Designing an antibody Fv against a bacterial PemK family transcriptional regulator

The target is a PemK family transcriptional regulator: MAARVNHGEIWLYRFKAPDKRRPVLVLSRQEAIPLLHTVMVAPVTSTIRDAPSQVVVGIDEGMKGPSAISLDHVQTVERSRLVQYVGALGPAKRREVCRALTIATGCV

The starting Fv, numbered sequentially along each chain: VH: QVQLVQSGAEVKKPGASVKVSCKAFGYNFLIYGIHWVRQAPGQGLEWVGWIYPHDGDTNYAQKFQGRVTMTRDTSISTAYMELSRLRSDDTAVYYCARTQFSPKRLAIWGQGTMVTVSS VL: DIQMTQSPSSVSASVGDRVTIACRASESVSFFLNWYQQRPGKAPQLLIYAANKLHSGVPSRFSGSGSGTDFTLTINSLQPEDFATYYCQQSHNDTYTFGGGTKLEIK

Backbone model:
């Protein structure tokens, strides 16, 4: 049984093809995660753009080096494909993600 | 084209309040944080706090908690910093600056506003 | 609030010299460390961000290094326009504390 996935955590997501593992941020609200087979995620990439829809993370969030959460590329994935816990956002980074998502979805 | 323009110099007595304005031009005011940084004559830079214009959220340096209020008027793309119960050691140039994201840094600065507190 | 300590507080140097300025954080700021230059009577200008990345238009004689708690700004082959005050500043969390500054003076 895989460990419980929580809102604001970074997990490795296992793609079906090619068989690669990439970090993603879990965006789904906590109450929805056990109720659905899928979760909303944002990819975490080593390619950092100067964009207000990105949030930069690093060692404190479990990344090996400078990385960016890209809120322009939110997607829904199967919860069972989140295979390895990487880390979690603190309160400040969570606020940044909410702001970046507001920008990415045009709600500003 | 991106520019921050601040209000003019102020002279205040101890115990009064001052409100400095910072008008933004050339970008979407709502999506970039505005920081306030002060510099007493001959001294270093001191971060006062930030405001996020979209939701009005703020964070203040611990030193200024209870004396500073940051607000904004989104209809005129203007941020404000109000400092109350002024003391002579509040005499400084007050700058506003806009953050860049990815990563956060202060790349755009206003021209500064001199606030003098004297009896 | 994270405390930032710069050393030295002032340095005298000649055109062509290599100058190194240190900045220490009271706790880790990862790579979220910026450097600013301030000429007399002017607003600060961003030089370096993310510890070692040059801001647009900044000459390559400026460089930054470090991570965690210890950071360095280096100016190679000092030019007349480089005589100014330099500040480090962390942007790791919701606070944006500055170092005390280093005044670079002509010898």
């Amino acid at each position: 049984m895989a460990a419980r996935v929580n809102h604001g955590e970074i997990w490795l997501y296992r793609f079906k093809a090619p068989d690669k593992r990439r970090p993603v941020l879990v965006l789904s609200r906590q109450e929805a995660i056990p109720l659905l087979h899928t979760v909303m995620v944002a990819p975490v990439t080593s390619t950092i753009r100067d964009a207000p829809s990105q949030v930069v993370v690093g060692i404190d969030e479990g990344m090996k080096g400078p990385s960016a959460i890209s809120l322009d590329h939110v997607q829904t994935v199967e919860r069972s494909r989140l295979v390895q816990y990487v880390g979690a956002l603190g309160p400040a980074k969570r606020r940044e993600v909410c702001r970046a998502l507001t920008i990415a979805t045009g709600c500003v | 084209q991106v520019q921050l323009v601040q209000s003019g110099a102020e002279v205040k007595k101890p115990g009064a309040s001052v409100k400095v304005s910072c008008k933004a031009f050339g970008y979407n005011f709502l999506i970039y944080g505005i920081h306030w940084v002060r510099q007493a004559p001959g001294q270093g830079l001191e971060w006062v706090g930030w405001i996020y214009p979209h939701d009005g959220d703020t964070n203040y340096a611990q030193k200024f908690q209870g004396r500073v209020t940051m607000t904004r008027d989104t209809s005129i793309s203007t941020a404000y910093m109000e400092l109350s119960r002024l003391r002579s050691d509040d005499t400084a140039v007050y700058y506003c600056a806009r953050t860049q994201f990815s990563p956060k840094r202060l790349a755009i600065w206003g021209q500064g506003t001199m606030v003098t507190v004297s009896s | 609030d994270i405390q930032m300590t710069q050393s030295p507080s002032s340095v005298s140097a000649s055109v062509g010299d290599r100058v190194t300025i240190a900045c220490r954080a009271s706790e880790s700021v990862s790579f979220f460390l910026n450097w600013y230059q301030q000429r007399p009577g002017k607003a600060p200008q961003l030089l370096i961000y993310a510890a070692n990345k040059l801001h647009s238009g900044v000459p390559s004689r400026f460089s930054g290094s470090g991570s965690g708690t210890d950071f360095t700004l280096t100016i190679n082959s000092l030019q007349p326009e480089d005589f100014a005050t330099y500040y480090c500043q962390q942007s790791h969390n919701d606070t944006y504390t500055f170092g005390g500054g280093t005044k670079l003076e002509i010898k």

Every structure and effect on binding described here comes from computation, not from an experiment.

1. The first trial is light F32Y/H92Y. Light Phe32 rests against target Val56, while light His92 contacts and hydrogen-bonds to target Asp60. Predicted affinity turns out higher, and this becomes the running best. Both tyrosines keep those contacts, and light Tyr32 adds a hydrogen bond to target Lys93. That bond is a plausible source of the gain, though the two replacements are not tested separately.

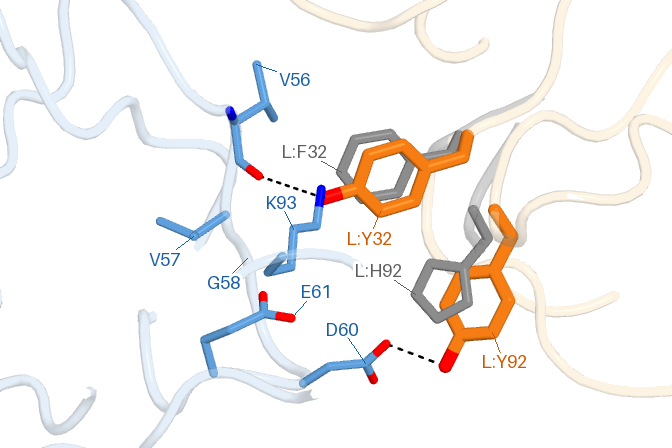
Light F32Y/H92Y, with old side chains in gray, new ones in orange, and target residues including Val56, Asp60 and Lys93 in blue. Here and below, any dashes link polar atoms that lie close in one sampled model; the discussion ignores those that don't recur across predictions.

2. Next comes heavy I31E/H54I. Heavy Ile31 lies against target Pro52, Ile103 and Val108, and heavy His54 also meets that valine. In modelled binding, the result is a loss relative to the running best. Heavy Ile54 reaches further, to target Arg99, Thr102 and Ile103, but heavy Glu31 loses target Val108. A carboxylate on this nonpolar patch may be costly to desolvate, although either replacement could be responsible.

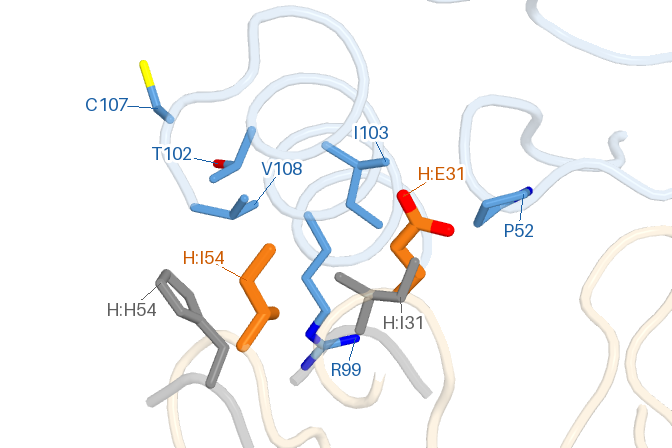
Heavy I31E/H54I beside target Pro52, Arg99, Thr102, Ile103 and Val108.

3. Heavy Y52F/R105N changes a tyrosine lying against target Arg99 and an arginine salt-bridged to target Asp50. The variant seems, by prediction, to bind far less strongly than the running best. Heavy Phe52 keeps its contact, but heavy Asn105 holds nothing steadily, and heavy Ser102 loses its hydrogen bond to the target Ala51 backbone. The missing charge pair is the likeliest cause, though the lost hydroxyl may contribute.

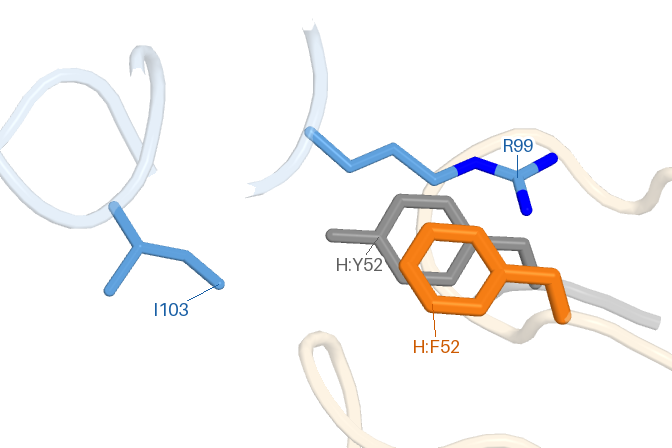
Heavy Y52F with target Arg99 and Ile103.

4. Light Y32W enlarges the ring that touches target Val56 and hydrogen-bonds to target Lys93. Computed affinity following the replacement turns out lower. Tryptophan contacts target Val56 and Pro66, but the hydrogen bond goes, and neighboring light Phe31 loses target Val56. Extra ring surface apparently cannot make up for that.

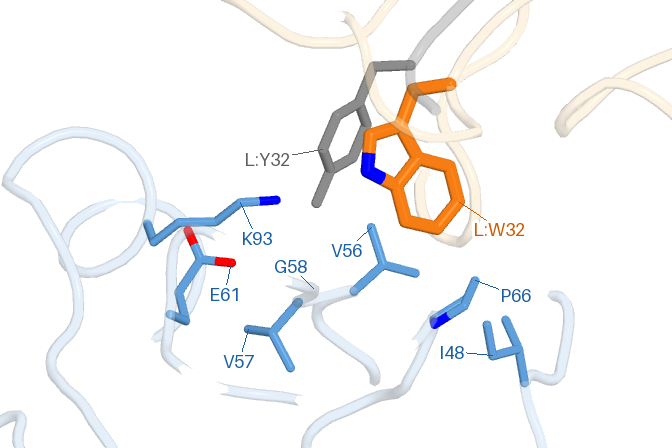
Light Y32W among target residues including Val56, Pro66 and Lys93.

5. Light Y32M swaps the same tyrosine, with its contacts to target Val56 and Lys93, for a flexible side chain. The predicted result is a large loss of binding relative to the running best. Methionine finds no lasting partner, and light Tyr92, heavy Gln100 and heavy Phe101 all lose packing. Since tryptophan costs less, an aromatic ring probably matters here as well as the hydroxyl.

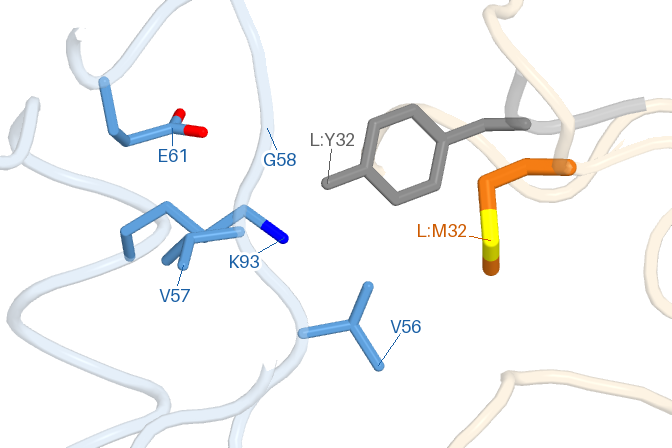
Light Y32M near target Val56, Glu61 and Lys93.

6. Heavy H54G removes the side chain resting on target Val108. This variant is expected to bind about as strongly as the running best, which stays in place. Glycine makes no stable contact, and heavy Ser102 loses its bond to the target Ala51 backbone, so neither interaction looks essential.

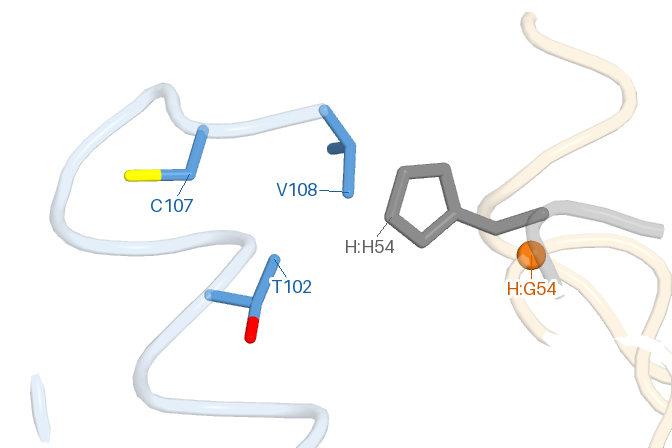
Heavy H54G with target Thr102, Cys107 and Val108.

7. Heavy I31F puts a ring where isoleucine meets target Pro52, Ile103 and Val108. Predicted affinity comes out below that of the running best. Phenylalanine touches the same residues, so the contacts do not explain the drop. The larger, flatter side chain may simply fit less comfortably.

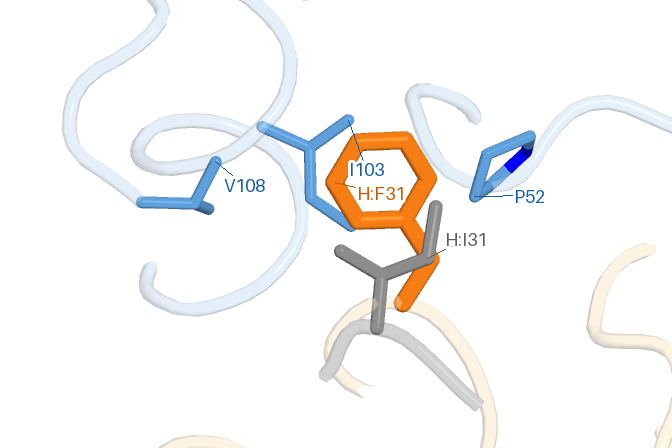
Heavy I31F against target Pro52, Ile103 and Val108.

8. Heavy I31K/Y32F changes that isoleucine again, along with a tyrosine that only grazes target Pro52. Modelled binding shows parity with the running best, and the pair is not kept. Heavy Lys31 retains target Ile103 and Val108, heavy Phe32 has no firm contact, and heavy Ser102 shifts its backbone hydrogen bonding from target Arg49 and Ala51 to Val56. Lysine's long hydrocarbon stem may partly stand in for isoleucine.

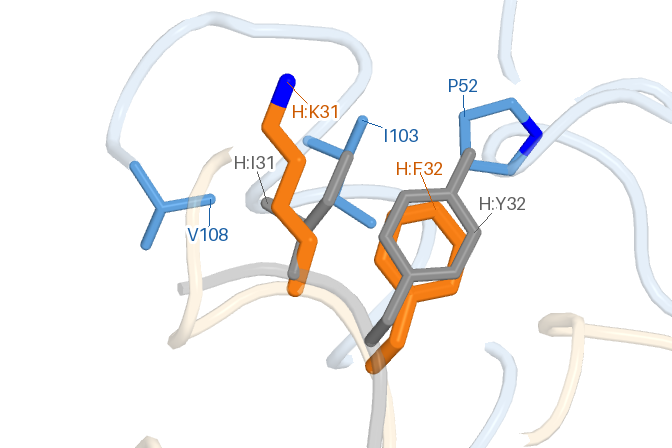
Heavy I31K/Y32F with target Pro52, Ile103 and Val108.

9. Light Y92R replaces the tyrosine that leans on and hydrogen-bonds to target Asp60. In the model, the variant seems to bind about as strongly as the running best, so tyrosine stays. Arginine forms a salt bridge with the same aspartate, apparently an even trade for the ring and hydroxyl.

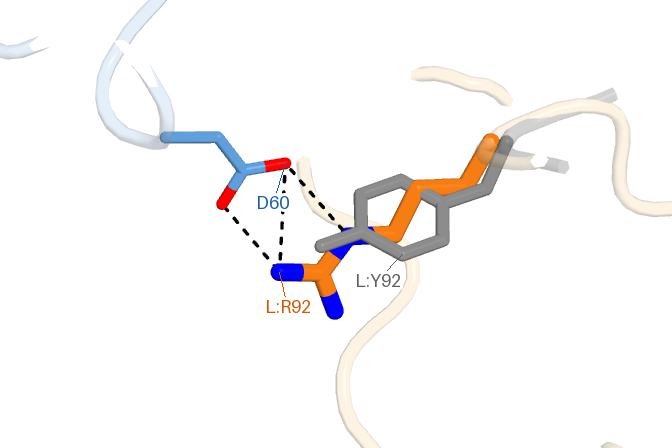
Light Y92R facing target Asp60.

10. Heavy H54Y is combined with light F31V. The histidine touches target Val108, and the phenylalanine covers target Val56 and Pro66. Predicted affinity turns out far lower. No reliable bound arrangement emerges, so there are no new contacts to interpret. Crowding at heavy 54 and lost packing at light 31 are both possible causes.

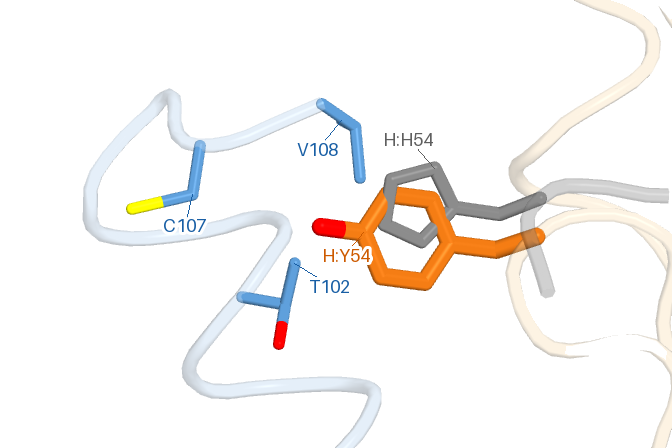
Heavy H54Y near target Thr102, Cys107 and Val108.

11. Heavy S102A takes the hydroxyl from a serine that hydrogen-bonds to the backbone of target Arg49 and Ala51. The computed result for binding is parity with the running best, which keeps serine. Alanine only brushes target Ile48, Arg49, Asp50, Gln54 and Val56. The serine's bonds may be worth little more than those it would make with water.

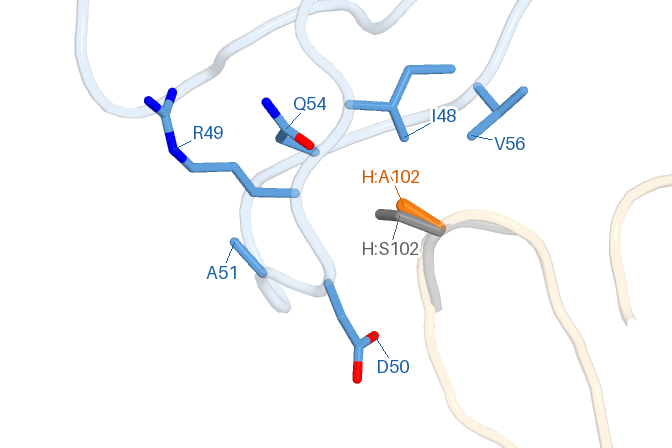
Heavy S102A among target Ile48, Arg49, Asp50, Ala51, Gln54 and Val56.

12. Light Y92N shortens the side chain that lies against and hydrogen-bonds to target Asp60. The variant is predicted to bind about as strongly as the running best and is not carried forward. Asparagine hardly reaches the aspartate. Together with trial 9, this suggests a tolerant position and points toward light Tyr32 as the main contributor in trial 1.

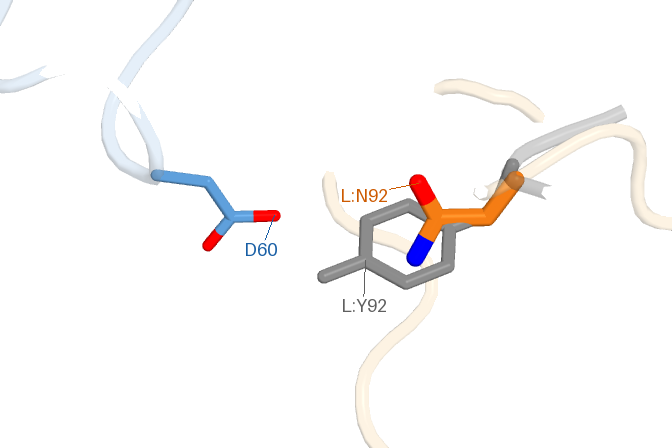
Light Y92N beside target Asp60.

13. Heavy Y52R comes with light Y92F, replacing tyrosines that contact target Arg99 and Asp60, respectively. Modelled affinity turns out far lower, and the Fv cannot be placed on the target with confidence. Repulsion between heavy Arg52 and target Arg99 is a reasonable guess, since light 92 tolerates other replacements, but this trial does not isolate it.

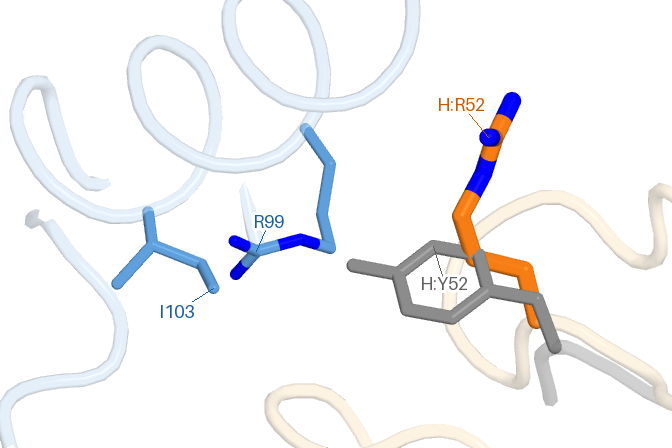
Heavy Y52R with target Arg99 and Ile103.

14. Heavy W50Y is paired with light Y32G. The tryptophan just skims target Arg99, while the tyrosine engages target Val56 and Lys93. For predicted binding, the result is a large loss relative to the running best. Neither new residue holds a contact, and the salt bridge from heavy Asp55 to target Arg99 disappears. Losing the light-chain ring fits the pattern of trial 5, though the heavy replacement may add to the cost.

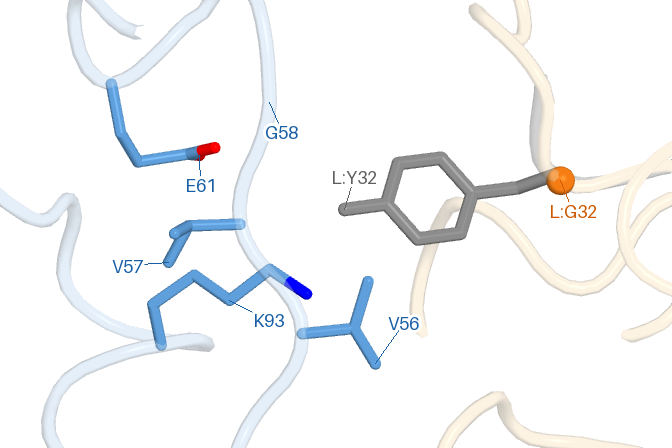
Light Y32G near target Val56, Glu61 and Lys93.

15. Heavy R105I replaces the arginine paired with target Asp50, this time on its own. The prediction is that the variant binds less strongly than the running best. Isoleucine makes no persistent contact, and new packing by light Phe31 on target Val57 and Gly58 does not compensate. Heavy Ser102 also loses its bond to target Ala51, but that is tolerated elsewhere, leaving the salt bridge as the likely explanation.

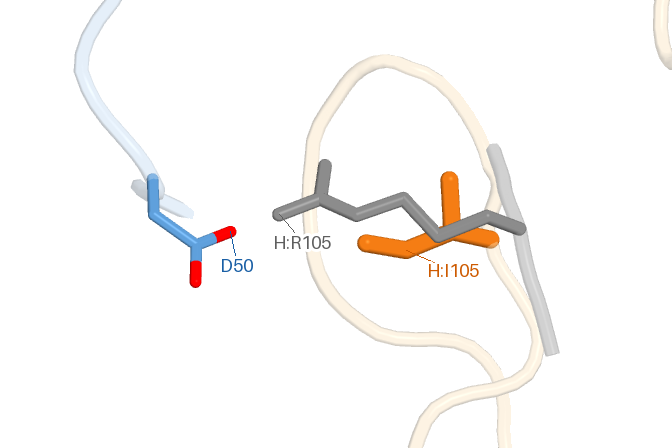
Heavy R105I opposite target Asp50.

16. Light T95P changes a CDR-L3 threonine that has no regular contact with the target. Computed affinity turns out higher, making this the running best. Proline has no steady partner either, but heavy Phe101 gains packing on target Arg99 and Ala100, and heavy Tyr32 settles against target Pro52. Some CDR-H3 contacts with target Arg49, Asp50 and Ala51 are lost. Proline may stiffen its loop and shift how the Fv sits, although the contacts do not establish this.

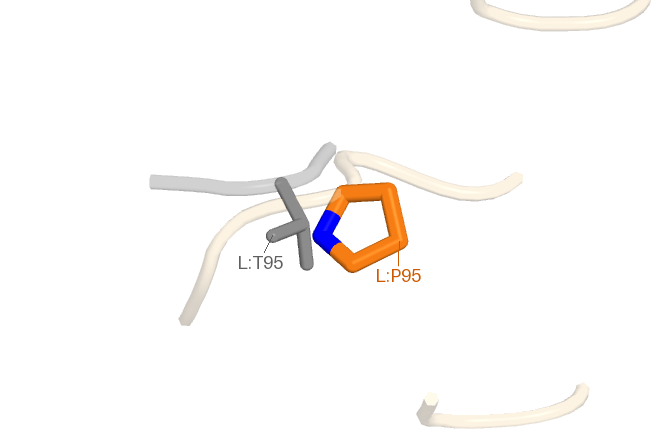
Light T95P, with no target residue near enough to be drawn.

The overall best design carries light F32Y/H92Y/T95P and an unchanged heavy chain. It is predicted to bind far better than the start, with moderate confidence in the modelled interface.

Its sequence is: VH: QVQLVQSGAEVKKPGASVKVSCKAFGYNFLIYGIHWVRQAPGQGLEWVGWIYPHDGDTNYAQKFQGRVTMTRDTSISTAYMELSRLRSDDTAVYYCARTQFSPKRLAIWGQGTMVTVSS VL: DIQMTQSPSSVSASVGDRVTIACRASESVSFYLNWYQQRPGKAPQLLIYAANKLHSGVPSRFSGSGSGTDFTLTINSLQPEDFATYYCQQSYNDPYTFGGGTKLEIK

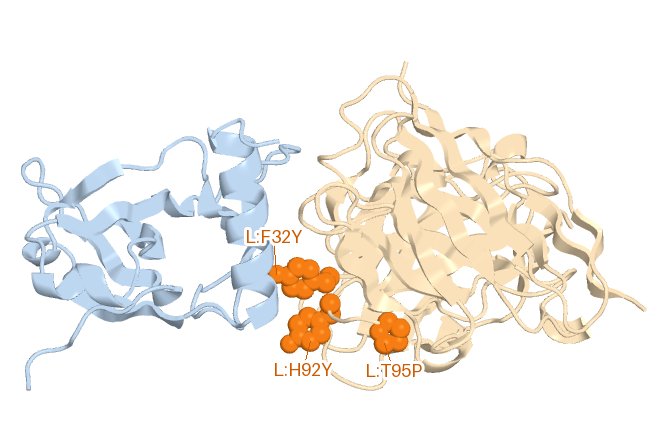
The whole final complex, with the target in pale blue, the binder in pale orange and the light F32Y/H92Y/T95P side chains as orange spheres.

The predictions most clearly favor tyrosine at light 32, within hydrogen-bonding reach of target Lys93, and arginine at heavy 105, opposite target Asp50. They also favor proline at light 95, probably for loop shape. Nonpolar packing in the final model comes from heavy Ile31 and Phe101 on target Pro52 and Ile103, and from light Phe31 and heavy Pro103 on target Val56. Heavy Tyr52, Asp55 and Asp57 give target Arg99 an aromatic face and acidic partners. Heavy Lys104 pairs with target Glu96, but that bridge also appears in several poorer variants and is a weak guide.

There is room for arginine or asparagine at light 92, glycine at heavy 54 and alanine at heavy 102. The predictions argue against removing or enlarging the ring at light 32, neutralizing heavy 105, or placing phenylalanine at heavy 31. On the less certain evidence of paired replacements, they also discourage an acid at heavy 31, a positive charge at heavy 52, and tyrosine at heavy 54 combined with a smaller side chain at light 31.